The target was an HTH merR-type domain-containing protein from bacteria.

Target sequence: MTTGGSPIQPVQEFFSIGEVCQLTDLKPHVLRYWESQFRFLNPAKNRSGNRVYQRREIELIMLVKHLLYTEKYTIEGARQKIEHYRRSGELKPETRRALATETVRELRAELKSVLGILEGHSPNAPASGGGR

Starting nanobody, numbered sequentially along the chain: DVQLVESGGGLVQPGGSLRLSCVASGFTISKHIMGWVRQAPGKGLEWVSDIFTDGETFYADSVKGRFAISRDNAKNTLYLQMNRLKPEDTAVYYCARHSGTLSLNGLGGIDIAGQGTQVTVSS

Modelled complex:
Amino acid sequence: MTTGGSPIQPVQEFFSIGEVCQLTDLKPHVLRYWESQFRFLNPAKNRSGNRVYQRREIELIMLVKHLLYTEKYTIEGARQKIEHYRRSGELKPETRRALATETVRELRAELKSVLGILEGHSPNAPASGGGR
Amino acid sequence: DVQLVESGGGLVQPGGSLRLSCVASGFTISKHIMGWVRQAPGKGLEWVSDIFTDGETFYADSVKGRFAISRDNAKNTLYLQMNRLKPEDTAVYYCARHSGTLSLNGLGGIDIAGQGTQVTVSS
Repeated sequence: MTTGGSPIQPVQEFFSIGEVCQLTDLKPHVLRYWESQFRFLNPAKNRSGNRVYQRREIELIMLVKHLLYTEKYTIEGARQKIEHYRRSGELKPETRRALATETVRELRAELKSVLGILEGHSPNAPASGGGR
Repeated sequence: DVQLVESGGGLVQPGGSLRLSCVASGFTISKHIMGWVRQAPGKGLEWVSDIFTDGETFYADSVKGRFAISRDNAKNTLYLQMNRLKPEDTAVYYCARHSGTLSLNGLGGIDIAGQGTQVTVSS
């Protein structure tokens, strides 16, 4: 008896620091700084001593990124905000909102690049510091 | 009084080496994230290297494999060994203590820095 359906691919459970940095668009030393400043960012280490991250930790990293870069919190402000979310049971929904917000921001940036090409603007200025 | 004093800069030919020193007073360097940043003429600050309290080190891609950060806790002194120097390494180099606060330019936050030491790489 054969079933012809598409197999469900396993969800990756564990990530290296390089994979995390690629997924989050962070430099490794920035992530290492955050680990020293945020107690909840405490990845396990494998037998070789290399950091290993789970999906939950990547989601928390994205929440931290959102608070620091999009909402402009200081490190201390972000720590206090996340502790408040933890105590109030809002951590999962706020993390989900942060991920959604960052996805929309990236889509908007791609659309602006396409619109610049269509309107004849110079689309190739990656060093442009446009006001944020 | 908390102070960082850099030394060891100078004029060197391309391919040469220099060792920068940074003597700290008023605090214990091994209890803080310490590092080096540099500023080329007419440019902003650029992160170079950090050493964490547990001794783990990180480097900018532009210097990885050529520069080595280290510290001597007994002398309360931070070092930067710079090998195979290039003209683009020309800058004022600052020793820095990090607070962990992110800055807008991607640096890890600096709450104390020294006066800097000039490194010039030219033929």

Every structure and outcome here came from comparing computed predictions, and none was measured.

With threonine in place of the binder's Gly100 and tryptophan in place of Leu102, predicted binding was reduced. Neither this variant nor the starting design had a reliable placement on the target, so no contacts could explain the drop. The starting design remained the template, the best design so far on which each variant was built.

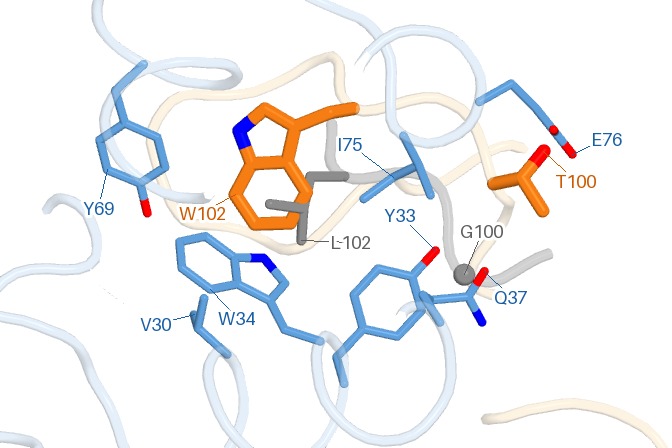
Tryptophan for Leu102 and threonine for Gly100 near target Tyr33, Trp34 and Ile75, with old side chains gray, new ones orange and target residues blue. Only one of the repeated predictions is pictured each time, with dashes for its possible hydrogen bonds; the text counts only contacts that most of the models share.

Carrying serine in place of Phe58 and tryptophan in place of Leu102, the nanobody was predicted to be a weaker binder than the template. It lost one aromatic side chain and gained another, and its position stayed uncertain.

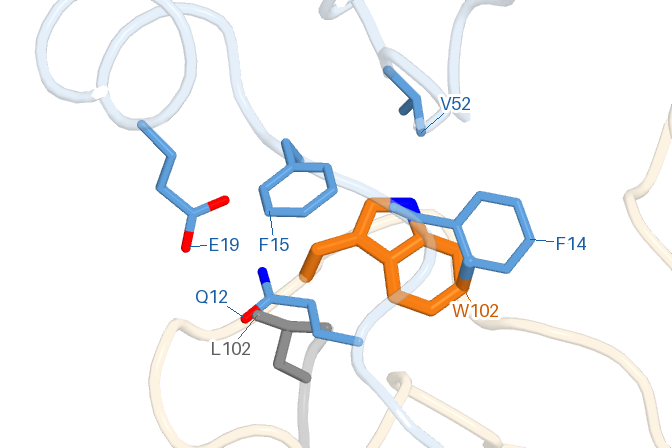
Tryptophan for Leu102 near target Phe14 and Phe15, with the old binder laid onto the new pose.

On the next prediction, tryptophan in place of Leu102 alone made binding weaker. The bigger side chain was not enough by itself to settle the nanobody on a site.

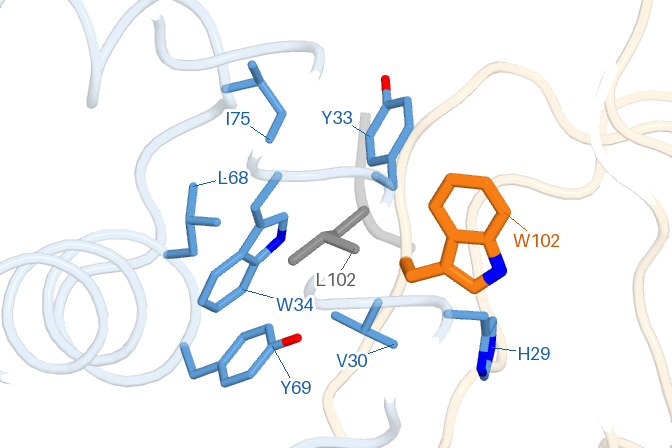
Tryptophan for Leu102, with target Tyr33, Trp34 and Tyr69.

Where alanine stood in place of Ile33, aspartate in place of Phe52 and leucine in place of Gly100, computed affinity slipped. There was still no dependable pose, and no single mutation could be blamed.

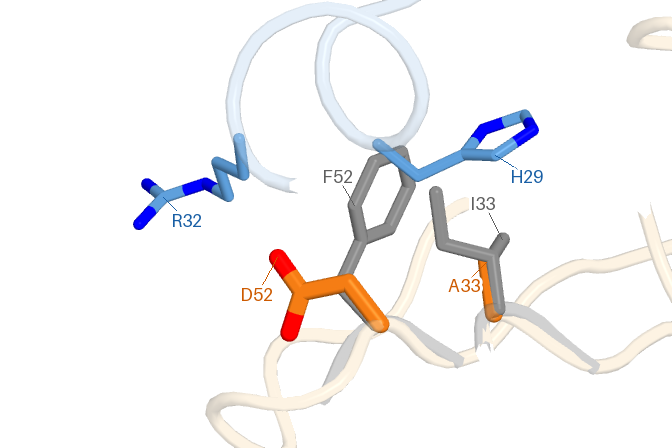
Aspartate for Phe52 and alanine for Ile33 near target His29 and Arg32, with the old binder laid onto the new pose.

Once glycine was put in place of Ser99, tryptophan in place of Leu102 and glutamate in place of Gly106, the nanobody was predicted to bind more tightly. This variant became the template, and it had a defined pose. Trp102 lay against the target's Val30, Tyr33, Trp34, Leu68, Tyr69 and Ile75, a hydrophobic patch suited to a broad indole ring. Glu106 formed a salt bridge with target Lys27 and a backbone hydrogen bond to His29, while Gly99 made a backbone hydrogen bond to target Tyr33. Since tryptophan alone had hurt, it apparently needed one or both of the other mutations.

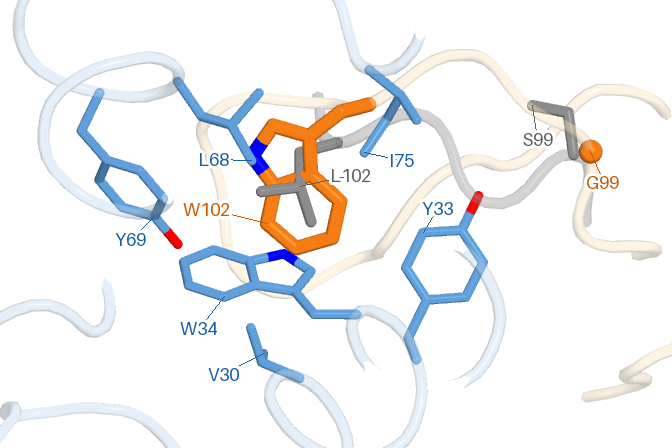
Tryptophan for Leu102 and glycine for Ser99, with target Tyr33, Trp34, Leu68 and Ile75.

Modelled binding after putting glutamine in place of Asp54 and valine in place of Trp102 was much weaker. Asp54 had formed a salt bridge with target Arg32, which neutral glutamine cannot do, and valine was probably too small to cover the hydrophobic patch. Either loss might explain why the pose became unreliable.

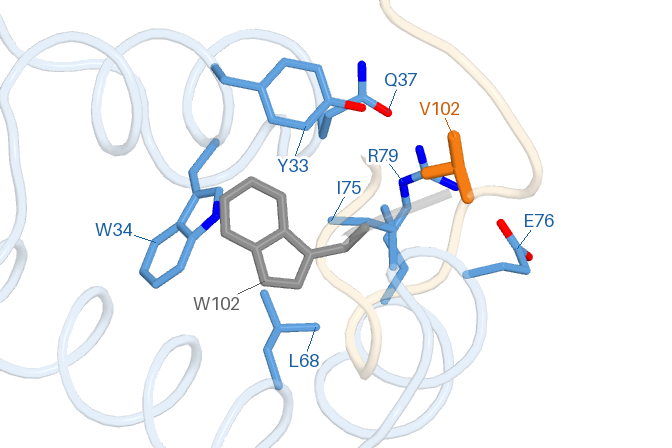
Valine for Trp102, laid onto the earlier pose near target Tyr33, Trp34 and Ile75.

With asparagine in place of Asp50 and glutamine in place of Glu106, expected binding was sharply reduced. Both mutations kept roughly the same shape while removing a negative charge, and the defined pose disappeared. Asp50 had only grazed target His29, so losing Glu106's salt bridge to target Lys27 seemed the likelier cause.

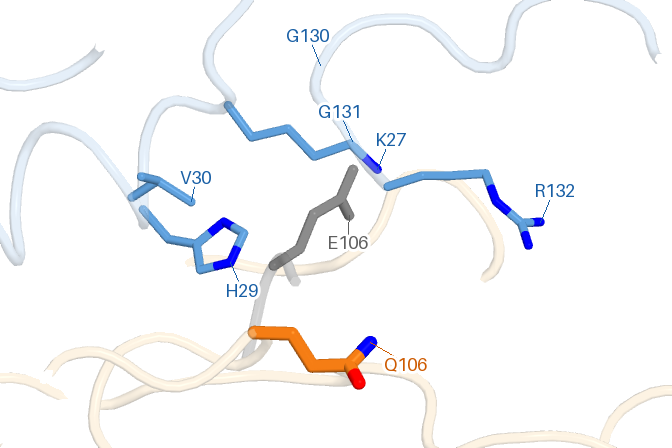
Glutamine for Glu106, laid onto the earlier pose near target Lys27 and His29.

Carrying leucine in place of Glu106 and lysine in place of Gly109, the nanobody was modelled as a far weaker binder. It could no longer be placed with confidence. Leucine offered target Lys27 no charge to pair with, and lysine added bulk and positive charge where glycine had just brushed target Tyr33.

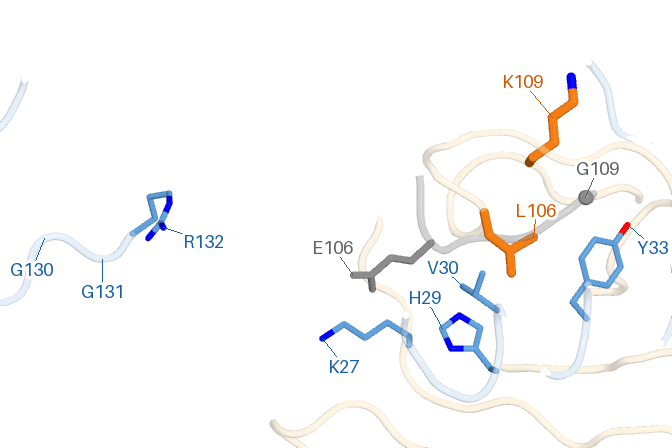
Leucine for Glu106 and lysine for Gly109, with target Lys27, His29 and Tyr33.

According to the prediction, tyrosine in place of Phe58, alanine in place of Gly99 and threonine in place of Gly100 made binding much weaker. Phe58 had rested on the target's Pro28, His29 and Arg32, and Gly99 had hydrogen-bonded to Tyr33, but the variant had no settled pose. The added hydroxyl may have fitted poorly, or the loop may have needed glycine's flexibility.

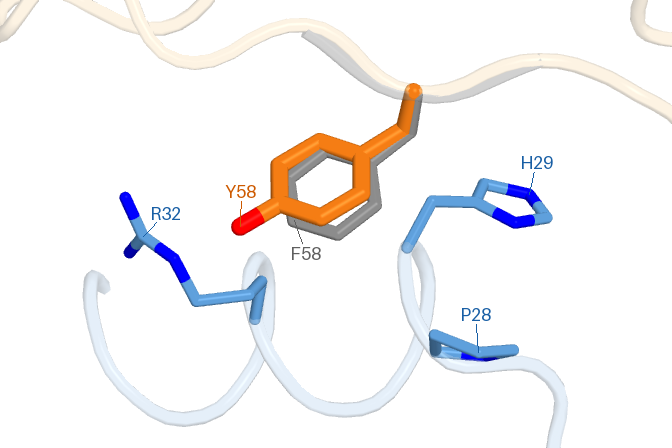
Tyrosine for Phe58, laid onto the earlier pose near target Pro28, His29 and Arg32.

Where leucine stood in place of Phe58 and threonine in place of Gly100, predicted affinity climbed, and both joined the template. Leu58 kept the contacts with target Pro28, His29 and Arg32, so these did not require a ring. Thr100, like glycine, only skimmed target Tyr33, Gln37 and Ile75, while the binder's Phe52 came off Tyr33. The contacts did not explain the gain, but tolerance of Thr100 here pointed to Tyr58 or Ala99 as the previous variant's problem.

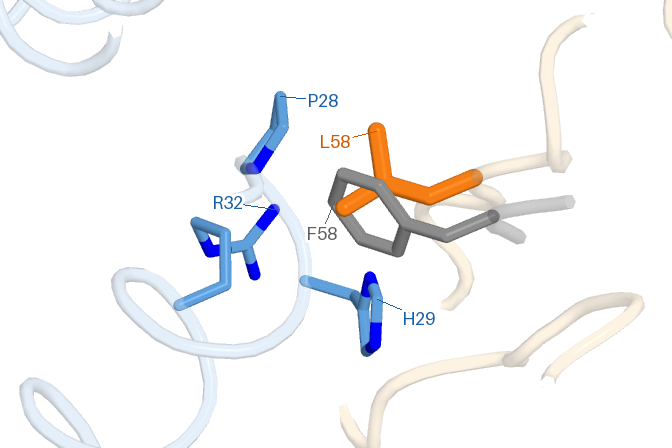
Leucine for Phe58, with target Pro28, His29 and Arg32.

Once serine was put in place of Ile33, tyrosine in place of Gly99 and isoleucine in place of Trp102, the nanobody was expected to bind far more loosely. All three original residues had engaged target Tyr33, and without them the pose was uncertain. Shrinking two hydrophobic side chains while enlarging a glycine plausibly spoiled the fit around that ring.

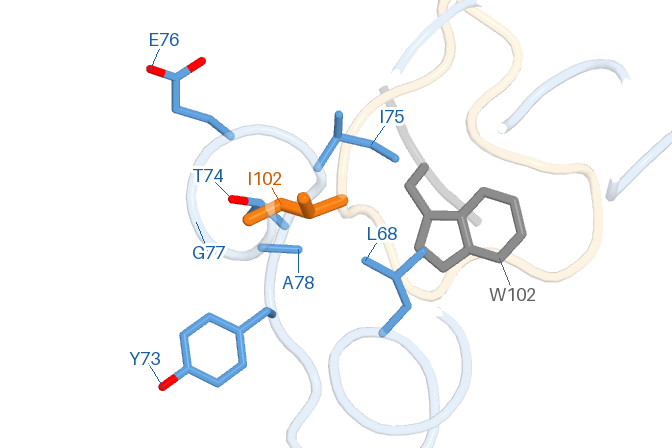
Isoleucine for Trp102, laid onto the earlier pose near target Leu68, Tyr73 and Ile75.

Computed binding after putting serine in place of both Thr101 and Gly109 was weaker. Ser109 sat more closely against target Tyr33 than glycine had, but Ser101 lost threonine's backbone hydrogen bond to that residue, and Glu106 lost its own to target His29. Those losses may have outweighed the added packing.

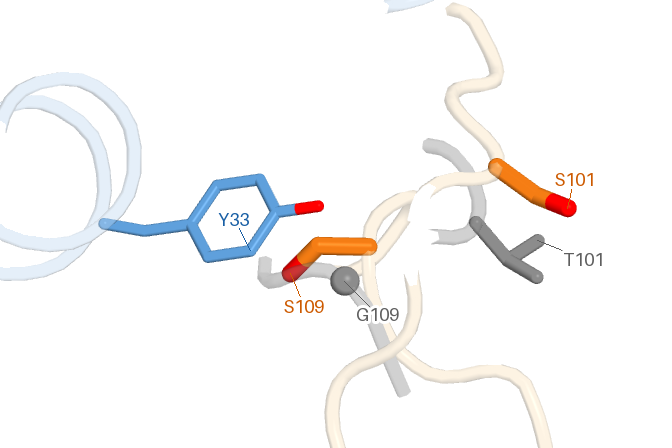
Serines for Thr101 and Gly109, with target Tyr33.

With phenylalanine in place of Gly109, predicted binding was greatly reduced. The ring pressed against target His29 and Tyr33, where glycine had made little contact. More contact did not help, perhaps because so large a group crowded the interface.

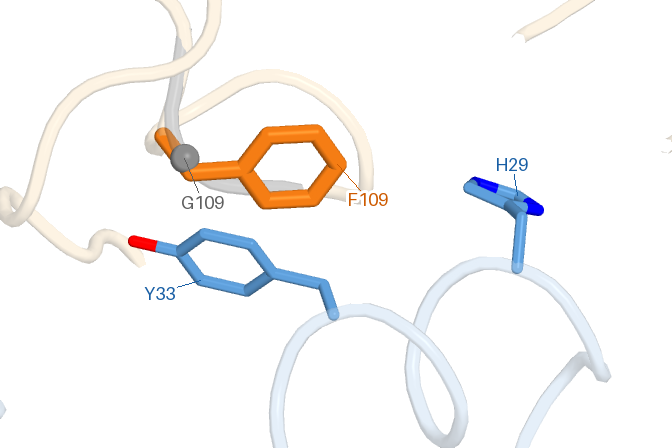
Phenylalanine for Gly109, with target His29 and Tyr33.

Carrying glycine in place of Leu104, the nanobody was predicted to be a stronger binder and became the template. Leucine had leaned on target Tyr69 and Lys72, whereas glycine hardly reached Tyr69. Elsewhere, Phe52 gained contact with target His29. Removing the side chain may have let the loop settle more comfortably.

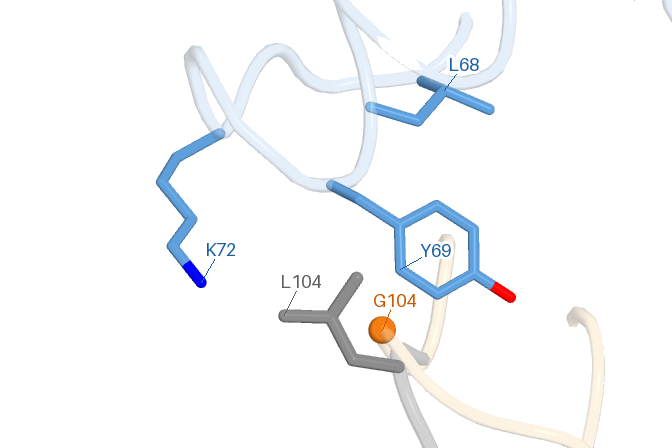
Glycine for Leu104, with target Leu68, Tyr69 and Lys72.

In the model, valine in place of Ile33 made binding much weaker. Valine, one carbon smaller, still touched target Tyr33, but other contacts shifted. Phe52 moved from target His29 to Tyr33, Leu58 left target Pro28, Glu56 packed against target Arg32, and Thr100 gained a backbone hydrogen bond with target Ile75. This mix did not obviously account for so large a drop.

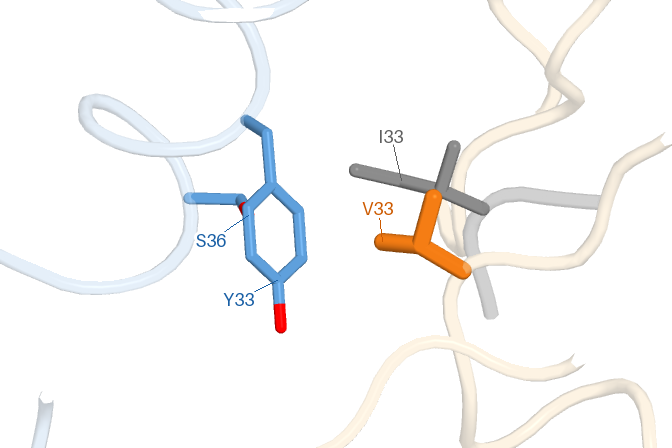
Valine for Ile33, with target Tyr33 and Ser36.

Where valine stood in place of Ile33 and glycine in place of Asn105, computed affinity fell steeply. Position 105 stayed at the fringe of target Val30 and Tyr69. Phe52 and Leu58 again lost target His29 and Pro28 respectively, although Glu106 gained packing against His29. Trimming position 105 evidently did not offset the valine.

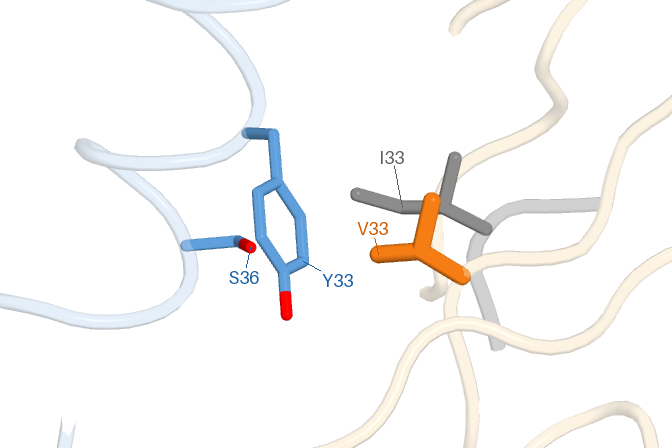
Valine for Ile33, beside target Tyr33 and Ser36.

Once valine was put in place of Ile33 and serine in place of Gly109, the nanobody was predicted to bind more tightly, and both entered the template. Each lay against target Tyr33, which Trp102 no longer packed against. Phe52 traded target His29 for Tyr33 and Ser36, Glu56 packed against target Arg32, and Leu58 left target Pro28. Valine alone had been strongly unfavorable, so Ser109 made the difference in this setting. Perhaps the two residues fitted around Tyr33 best as a pair.

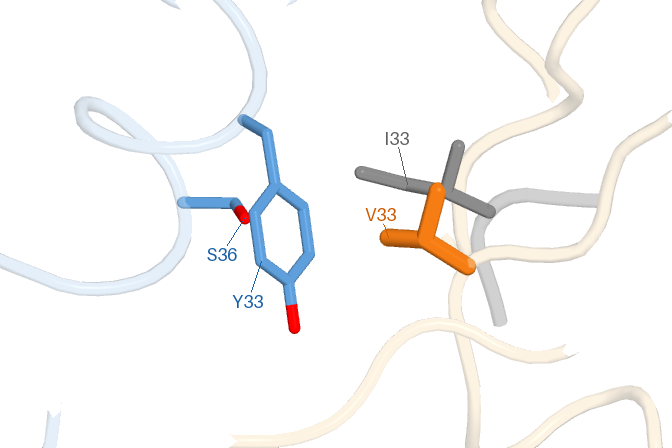
Valine for Ile33, near target Tyr33 and Ser36.

Expected binding after putting tyrosine in place of His98 and leucine in place of Thr101 was much weaker. Position 98 still met target Tyr33, and position 101 still only grazed target Thr74 and Ile75, so the contacts left the loss unexplained.

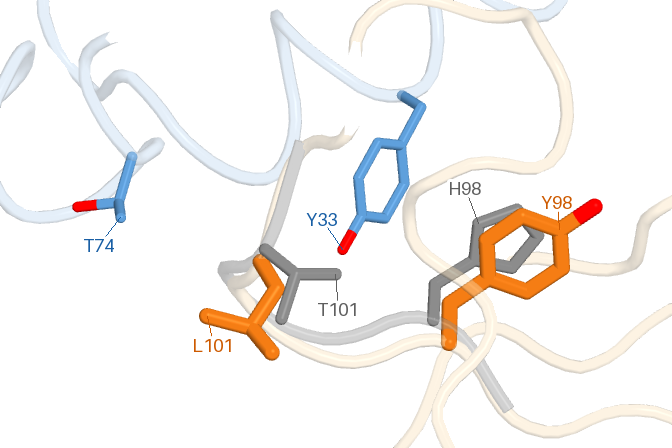
Tyrosine for His98 and leucine for Thr101, with target Tyr33 and Thr74.

The best design was therefore the template carrying Val33, Leu58, Gly99, Thr100, Trp102, Gly104, Glu106 and Ser109. Its predicted binding was far better than the starting nanobody's, though the modelled interface was only moderately certain.

Final sequence: DVQLVESGGGLVQPGGSLRLSCVASGFTISKHVMGWVRQAPGKGLEWVSDIFTDGETLYADSVKGRFAISRDNAKNTLYLQMNRLKPEDTAVYYCARHGTTWSGNELGSIDIAGQGTQVTVSS

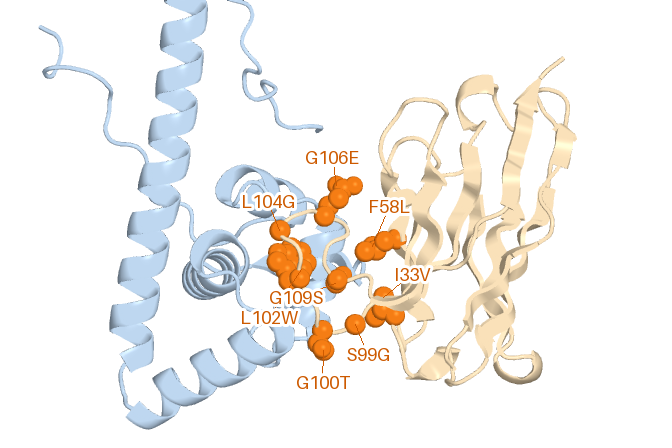
The final complex, with the target pale blue, the binder pale orange and side chains that differ from the start as orange spheres.

For this target, the predictions favored a large aromatic side chain on the hydrophobic patch together with acidic partners for the basic residues. Trp102 covered target Val30, Trp34, Leu68, Tyr69 and Ile75. Asp54 and Glu56 formed salt bridges with target Arg32, and Glu56 also with Arg51. Glu106 lay against target Lys27 and His29, although its earlier salt bridge was absent from the final model. Hydrophobic Trp47, Phe52 and Leu58 lined the target helix from His29 to Ser36.

Around target Tyr33, the predictions favored a close fit from His98, the backbone of Gly99, and Val33 paired with Ser109. Nearby, Thr100 bonded backbone to backbone with target Ile75, and glycine was preferred to leucine at 104. The predictions disfavored bulk at 109 and Val33 without Ser109. They also went against variants that shrank Trp102, enlarged Gly99 or neutralized Asp54 or Glu106, though those mutations were only tested alongside others.